# Minibinder design against a Weeksellaceae DUF4375 protein

The target was a DUF4375 domain-containing protein from Weeksellaceae, possibly a single domain of a longer chain. The site was largely helical and mixed nonpolar patches with polar and charged residues. An 85-residue minibinder met it through helices 1 and 3.

Target sequence: MNNQELIEKTYLEATKGIKEDWFFSDIPYWYSYVVNLSKHLQVTYLTVVLENQVLNGGFHQYFANSYGQFAKETIDALIEIGAFKNQIS

Starting binder: MSREMELIRKFLEAFLAILERKGNPEGIEKVRKALEIIDKIEEEEGEEEEKIEKLAEIIKEVLTEVKDDVRDALAEMLKKEEEEE

Structure prediction before any mutation:
Amino acid sequence: MNNQELIEKTYLEATKGIKEDWFFSDIPYWYSYVVNLSKHLQVTYLTVVLENQVLNGGFHQYFANSYGQFAKETIDALIEIGAFKNQIS
Amino acid sequence: MSREMELIRKFLEAFLAILERKGNPEGIEKVRKALEIIDKIEEEEGEEEEKIEKLAEIIKEVLTEVKDDVRDALAEMLKKEEEEE
């Protein structure tokens, strides 16, 4: 399984519990779901969302829509990816 | 500095850390230049919306350059998680 396929598989797993009506709710079901994902699912979801939103719509779109609610958590996810060290060498 | 500009700086700093681990000097240089440009834009007179628009273009260019390294680093992390399970 190549890197792209692994990331895509992991992203799809992360999204299985998301319901479309959460995006229209005043109750923060979506935020709560994402922050309670296991770490590898959470990091993958947030990283993929950032990439998709920024590359397709630009960073101002990211802040203007609901995905901007995750900005801090997404920064933390990128920091964790950058801090990860593969010590098998 | 606005909330959005502060977050953009933090995104760039997080990208820089990934690029340093991956050893991408061209990407590192692009991110460092982007951080310098943020400092200049922050000090400019003008509308906050115009500043965010300029920065949004910079972030898109940076992310385009570094996305493969970010994806590779993420995949390495995911492969390690599978091994530990």

Nothing was measured in a lab: all structures and outcomes were computed. Each variant mutated the baseline, the best binder up to that point, and was compared with it.

## 1. K67R/E76D/E81I

K67R/E76D/E81I left computed binding about level, so the starting design remained the baseline. Binder K67 had only grazed target E51 and L55, whereas arginine packed against both and formed a salt bridge with E51. Binder D76 lost a marginal contact with target F84, and binder I81 met target H40 as the glutamate had. The added ion pair brought no net benefit in this combination.

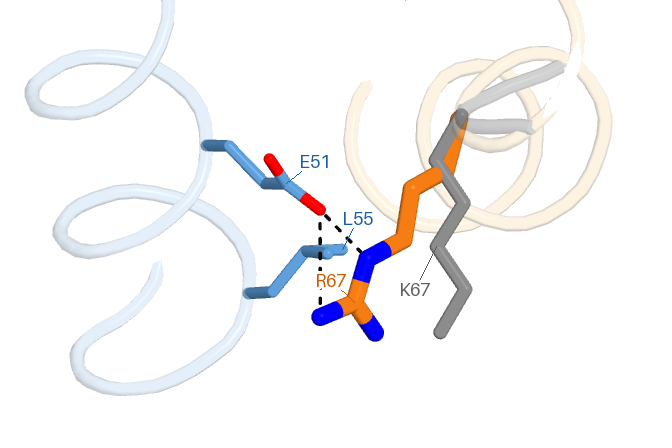
K67R beside target E51 and L55, with the old side chain gray, the new one orange and target residues blue. Throughout, dashed lines are the polar contacts of just the one model drawn; the description keeps to bonds found in a majority of the models.

## 2. E4W/F11Y/L78F

E4W/F11Y/L78F was computed to be unfavorable and was dropped. Binder F11 had sat among target L50, F59, Y62, A71, T74, I75 and L78. Tyrosine added a hydrogen bond to the A71 backbone but lost Y62, and its hydroxyl may have suited this mostly nonpolar pocket poorly. Binder W4 extended from target F63 to F59 and H60, and binder F78 added target T44, so broader contact alone did not suffice.

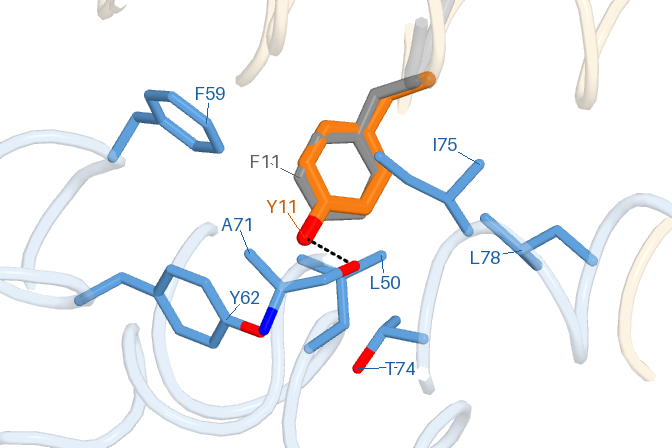
F11Y among target L50, F59, Y62, A71, T74, I75 and L78.

## 3. F11M/R71E/A73V/K80E

With F11M/R71E/A73V/K80E, the modelled interface was essentially unchanged, and the baseline stayed. Binder M11 occupied the phenylalanine's pocket without reaching target T74 or L78. R71E replaced a salt bridge to target E51 with a nearby like charge. Meanwhile, binder V73 packed against target I81 and F84, and binder E80 paired with target K85. Gains and losses may have cancelled.

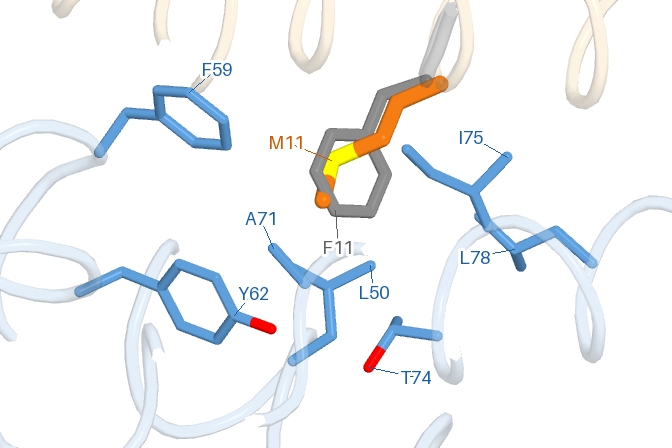
F11M with target L50, F59, Y62, A71, T74, I75 and L78.

## 4. E4R/F11M/A17V

E4R/F11M/A17V was predicted to bind more tightly and became the baseline. This time binder M11 retained every pocket contact except target L78. Binder V17 rested on target G82, which alanine had scarcely reached, and a glycine plausibly left room for the larger neighbor. Binder R4 kept the contact with target F63, while the unmutated binder I52 gained target F59, H60 and F63. No single mutation could be credited.

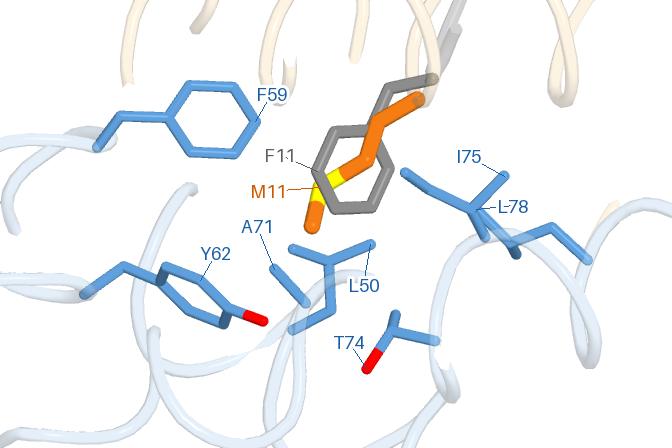
F11M in the pocket of target L50, F59, Y62, A71, T74, I75 and L78.

## 5. E49K/L74W

Computed binding fell sharply with E49K/L74W, which was discarded. Binder E49 had hydrogen-bonded to target H60, but lysine found no stable partner. Binder W74 kept the leucine's contacts with target I7, T44, T47 and I81, adding V48 and a hydrogen bond to T44. The lost histidine contact or an awkward fit of the bulky ring could have contributed, though the contacts did not account for so large a drop.

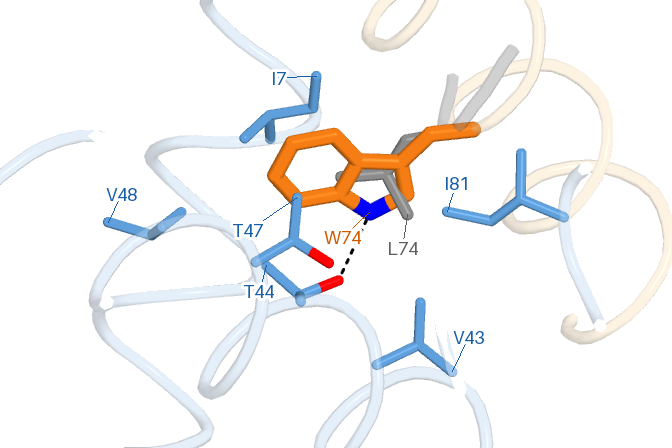
L74W near target I7, V43, T44, T47, V48 and I81.

## 6. E49K/K60Q/L74R

E49K/K60Q/L74R was inferior by the score and was not kept. Binder K49 again lost target H60. Binder R74 held target I7 and I81 but left T44 and T47, suggesting that a long, charged side chain fitted this patch less well than leucine. Binder Q60 turned a faint contact with target L55 into packing and a backbone hydrogen bond, without rescuing the variant.

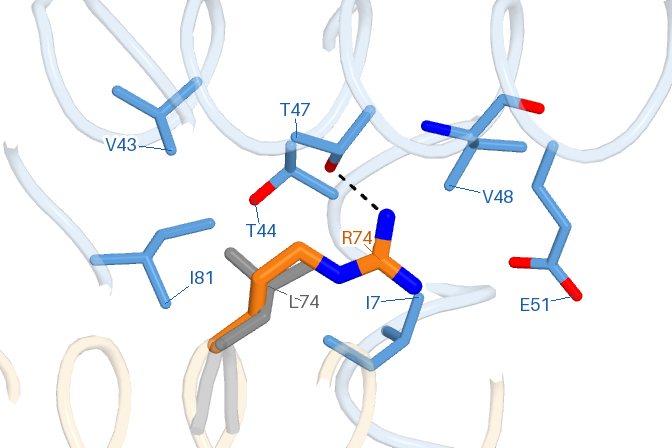
L74R near target I7, V43, T44, T47, V48, E51 and I81.

## 7. E49Q/I52E

The modelled interface deteriorated with E49Q/I52E, leaving the baseline in place. Even glutamine, close to glutamate in shape, failed to hold target H60. Binder I52 had covered target F59, H60 and F63, whereas glutamate merely brushed H60. Replacing a hydrocarbon with a carboxylate beside these rings probably cost nonpolar packing, although the two mutations were not separated.

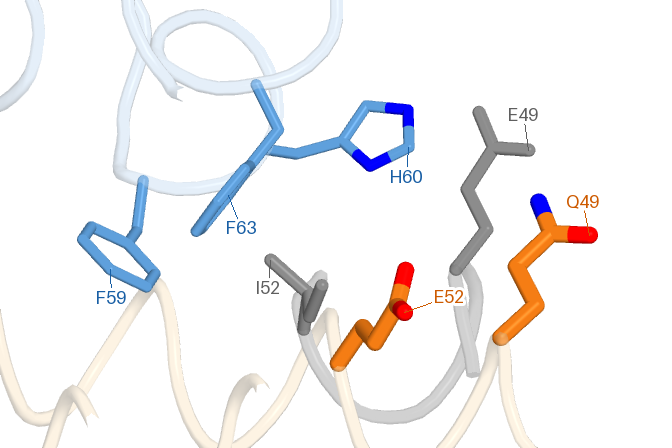
I52E and E49Q beside target F59, H60 and F63.

## 8. K67L/R71E/L74V/E81D

K67L/R71E/L74V/E81D was predicted to bind more weakly and was set aside. The shorter binder V74 no longer reached target I81, and binder D81 nearly lost target H40. Binder E71 gave up the arginine's hydrogen bond to target Q4 and salt bridge with target E51. Binder L67 packed against E51 but offered no compensating charge. Any of these changes could have mattered.

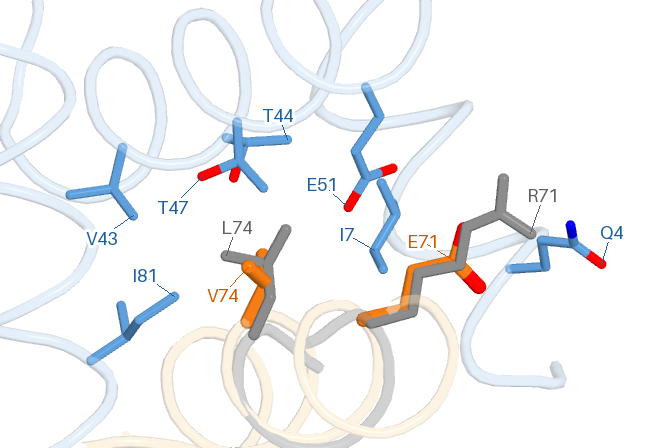
L74V and R71E with target Q4, I7, V43, T44, T47, E51 and I81.

## 9. R71E/M77W

Computed binding went up with R71E/M77W, and both mutations entered the baseline. Binder M77 had touched target V43, E80 and F84. Tryptophan kept these, spread to K39, H40 and I81, and hydrogen-bonded to E80, as suits a broad ring bearing an NH donor. Binder E71 again put a like charge near target E51. That made W77 the likelier source of the gain, though it was never tested alone.

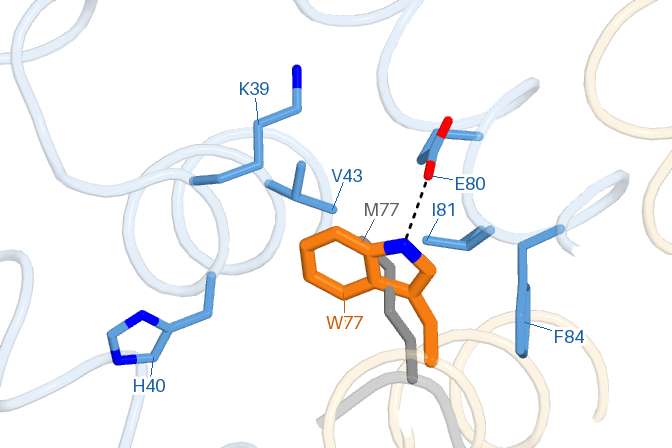
M77W against target K39, H40, V43, E80, I81 and F84.

## 10. K60N/K80E/E84D

K60N/K80E/E84D was computed to be roughly neutral and was not adopted. Binder N60 traded packing on target L55 for a hydrogen bond to its backbone. Binder E80 stayed against target F84 but lost the lysine's contacts with target K85. Neither residue at binder position 84 engaged the target steadily. These positions appeared tolerant.

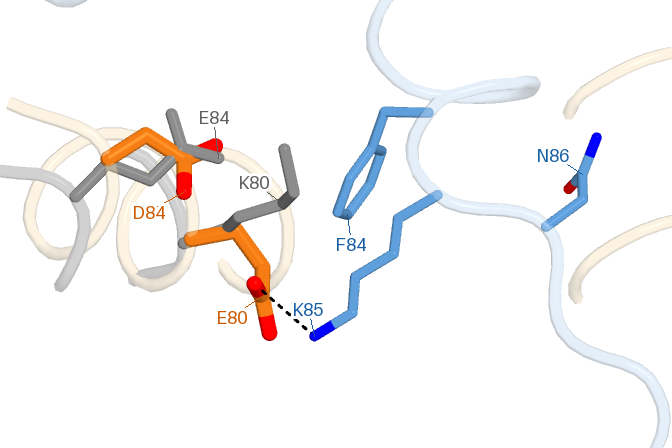
K80E and E84D near target F84, K85 and N86.

## 11. K10L/I18G/L74V

K10L/I18G/L74V was strongly unfavorable in the prediction and was rejected. Binder I18 had packed against target L78, I81 and G82. Glycine removed that packing and may also have loosened helix 1, and nearby binder R21 lost its contacts with target G82 and F84. Binder V74 lost target T44, while binder L10 preserved the contact with target I75.

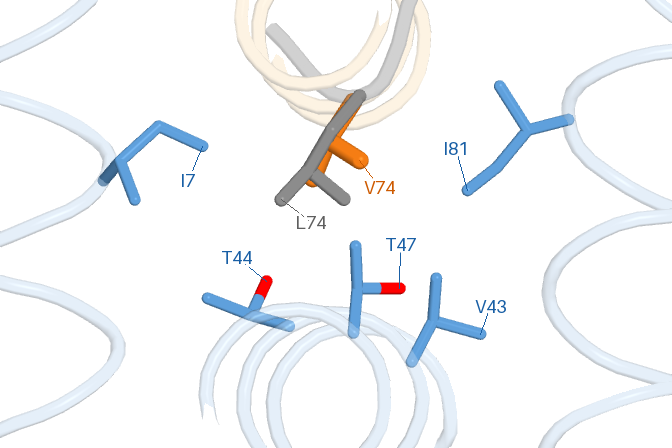
L74V with target I7, V43, T44, T47 and I81.

## 12. I18V/L78A/K80E

Predicted affinity declined with I18V/L78A/K80E, so the baseline held. Binder V18 retained only target I81. Binder L78 had lain against target L6, T10 and H40, but alanine hardly reached L6 and H40 and lost T10. Binder E80 again lost target K85. Since K80E had appeared in neutral variants, the two shortened nonpolar side chains were the likelier causes.

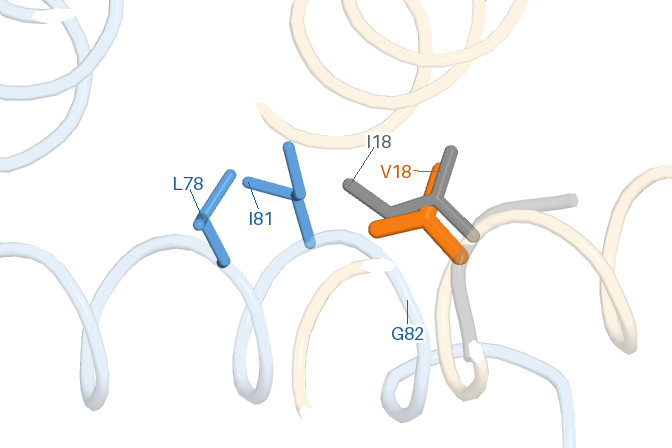
I18V beside target L78, I81 and G82.

## 13. K10V/I18N/E76F

With K10V/I18N/E76F, the modelled interface deteriorated greatly, and none was retained. Binder N18 replaced the isoleucine's packing with a hydrogen bond to the backbone of target L78. Binder R21 lost target F84, and binder W77 lost its hydrogen bond to target E80. Binder V10 still touched target I75, and binder F76 packed against target F84 and N86. Together with the glycine and valine variants, this suggested that position 18 needed nonpolar bulk.

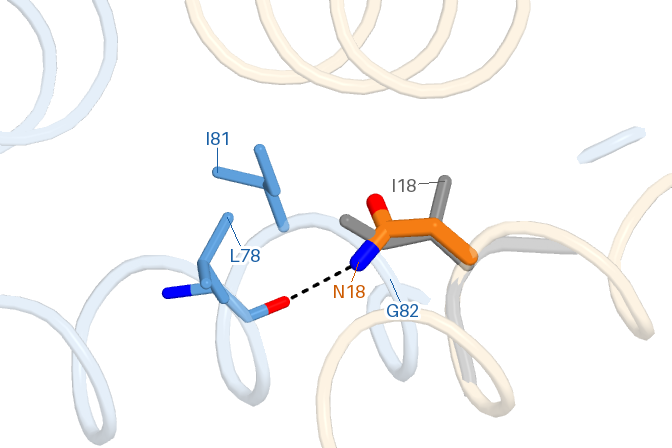
I18N beside target L78, I81 and G82.

## 14. L7I/L63A/K79R/E84D

L7I/L63A/K79R/E84D was superior by the score and became the baseline. Binder R79 kept the lysine's contacts with target N3 and L6 and added a hydrogen bond to the backbone of target M1, helped perhaps by its extra donors. Binder A63 retained target L55 but released E51 and V54, while binder K67 gained a salt bridge with E51, possibly using the freed space. Binder I7 still met target F63 and A71, and binder D84 made no stable contact. Individual contributions remained unresolved.

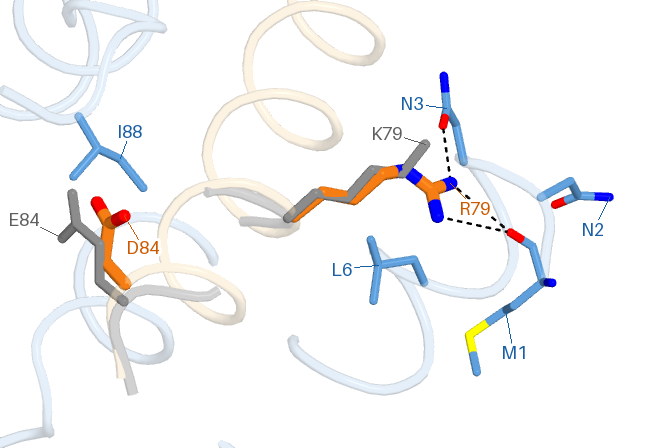
K79R and E84D with target M1, N2, N3, L6 and I88.

## 15. I59F/D69T/E85Q

I59F/D69T/E85Q lowered computed binding and was not carried forward. The new phenylalanine kept the isoleucine's contact with target F59 and added target V54, but binder K67 lost its salt bridge with target E51. Binder positions 69 and 85 had no lasting target contact before or after. The larger ring may have shifted the local fit, but the contacts gave no firm explanation.

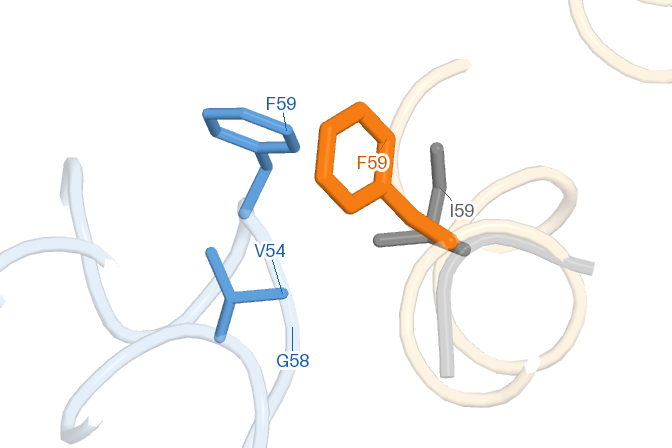
I59F near target V54, G58 and F59.

## 16. K10M/L74W/E76F/L78N

K10M/L74W/E76F/L78N was predicted to bind more weakly, and the baseline stood. Binder W74 hydrogen-bonded to target T44 and reached L6 and T10 but abandoned T47 and I81. Binder N78 exchanged the leucine's packing for a hydrogen bond to target H40. Binder F76 lost the glutamate's hydrogen bond to target N86, and binder M10 kept target I75. New polar contacts apparently failed to replace the fit of the two leucines.

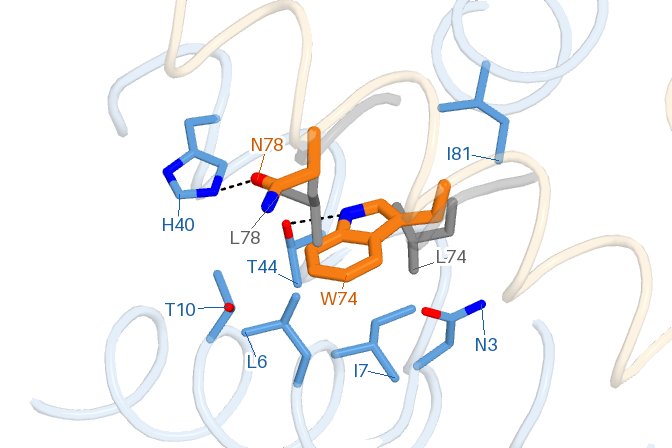
L74W and L78N among target N3, L6, I7, T10, H40, T44 and I81.

## What the predictions favored

The best design was variant 14, carrying E4R/L7I/F11M/A17V/L63A/R71E/M77W/K79R/E84D. It was far superior to the start by the score, and its interface was predicted with confidence.

Final binder: MSRRMEIIRKMLEAFLVILERKGNPEGIEKVRKALEIIDKIEEEEGEEEEKIEKLAEIIKEVATEVKDDVEDALAEWLRKEEEDE

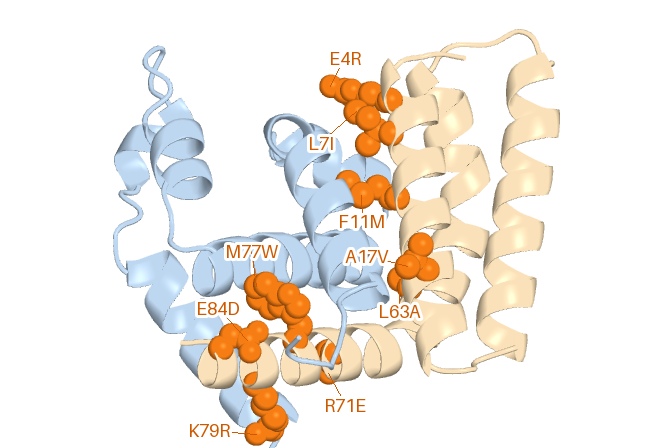
The final complex, with the target pale blue, the binder pale orange and side chains that differ from the start as orange spheres.

On binder helix 1, the predictions favored a nonpolar residue at position 11, methionine or phenylalanine, in the pocket around target L50, F59, Y62 and I75. They also favored isoleucine at 18 against target L78 and I81, with valine at 17 beside target G82.

On helix 3, they favored leucine at 74 against target I7, T44, T47 and I81, leucine at 78 against target L6, T10 and H40, and tryptophan at 77 across target V43, E80 and F84. Binder I52 covered target F59, H60 and F63. Supporting polar contacts came from binder R79 at the target's N-terminus and binder K67 at target E51, while a salt bridge from binder position 71 appeared dispensable.

Because mutations came in groups, these preferences were inferences. The predictions argued against shrinking binder I18 or making it polar, replacing binder L74 or L78 with larger, smaller or polar residues, and giving up binder E49 or I52. An extra hydrogen bond was generally a poor trade for well-fitted nonpolar packing.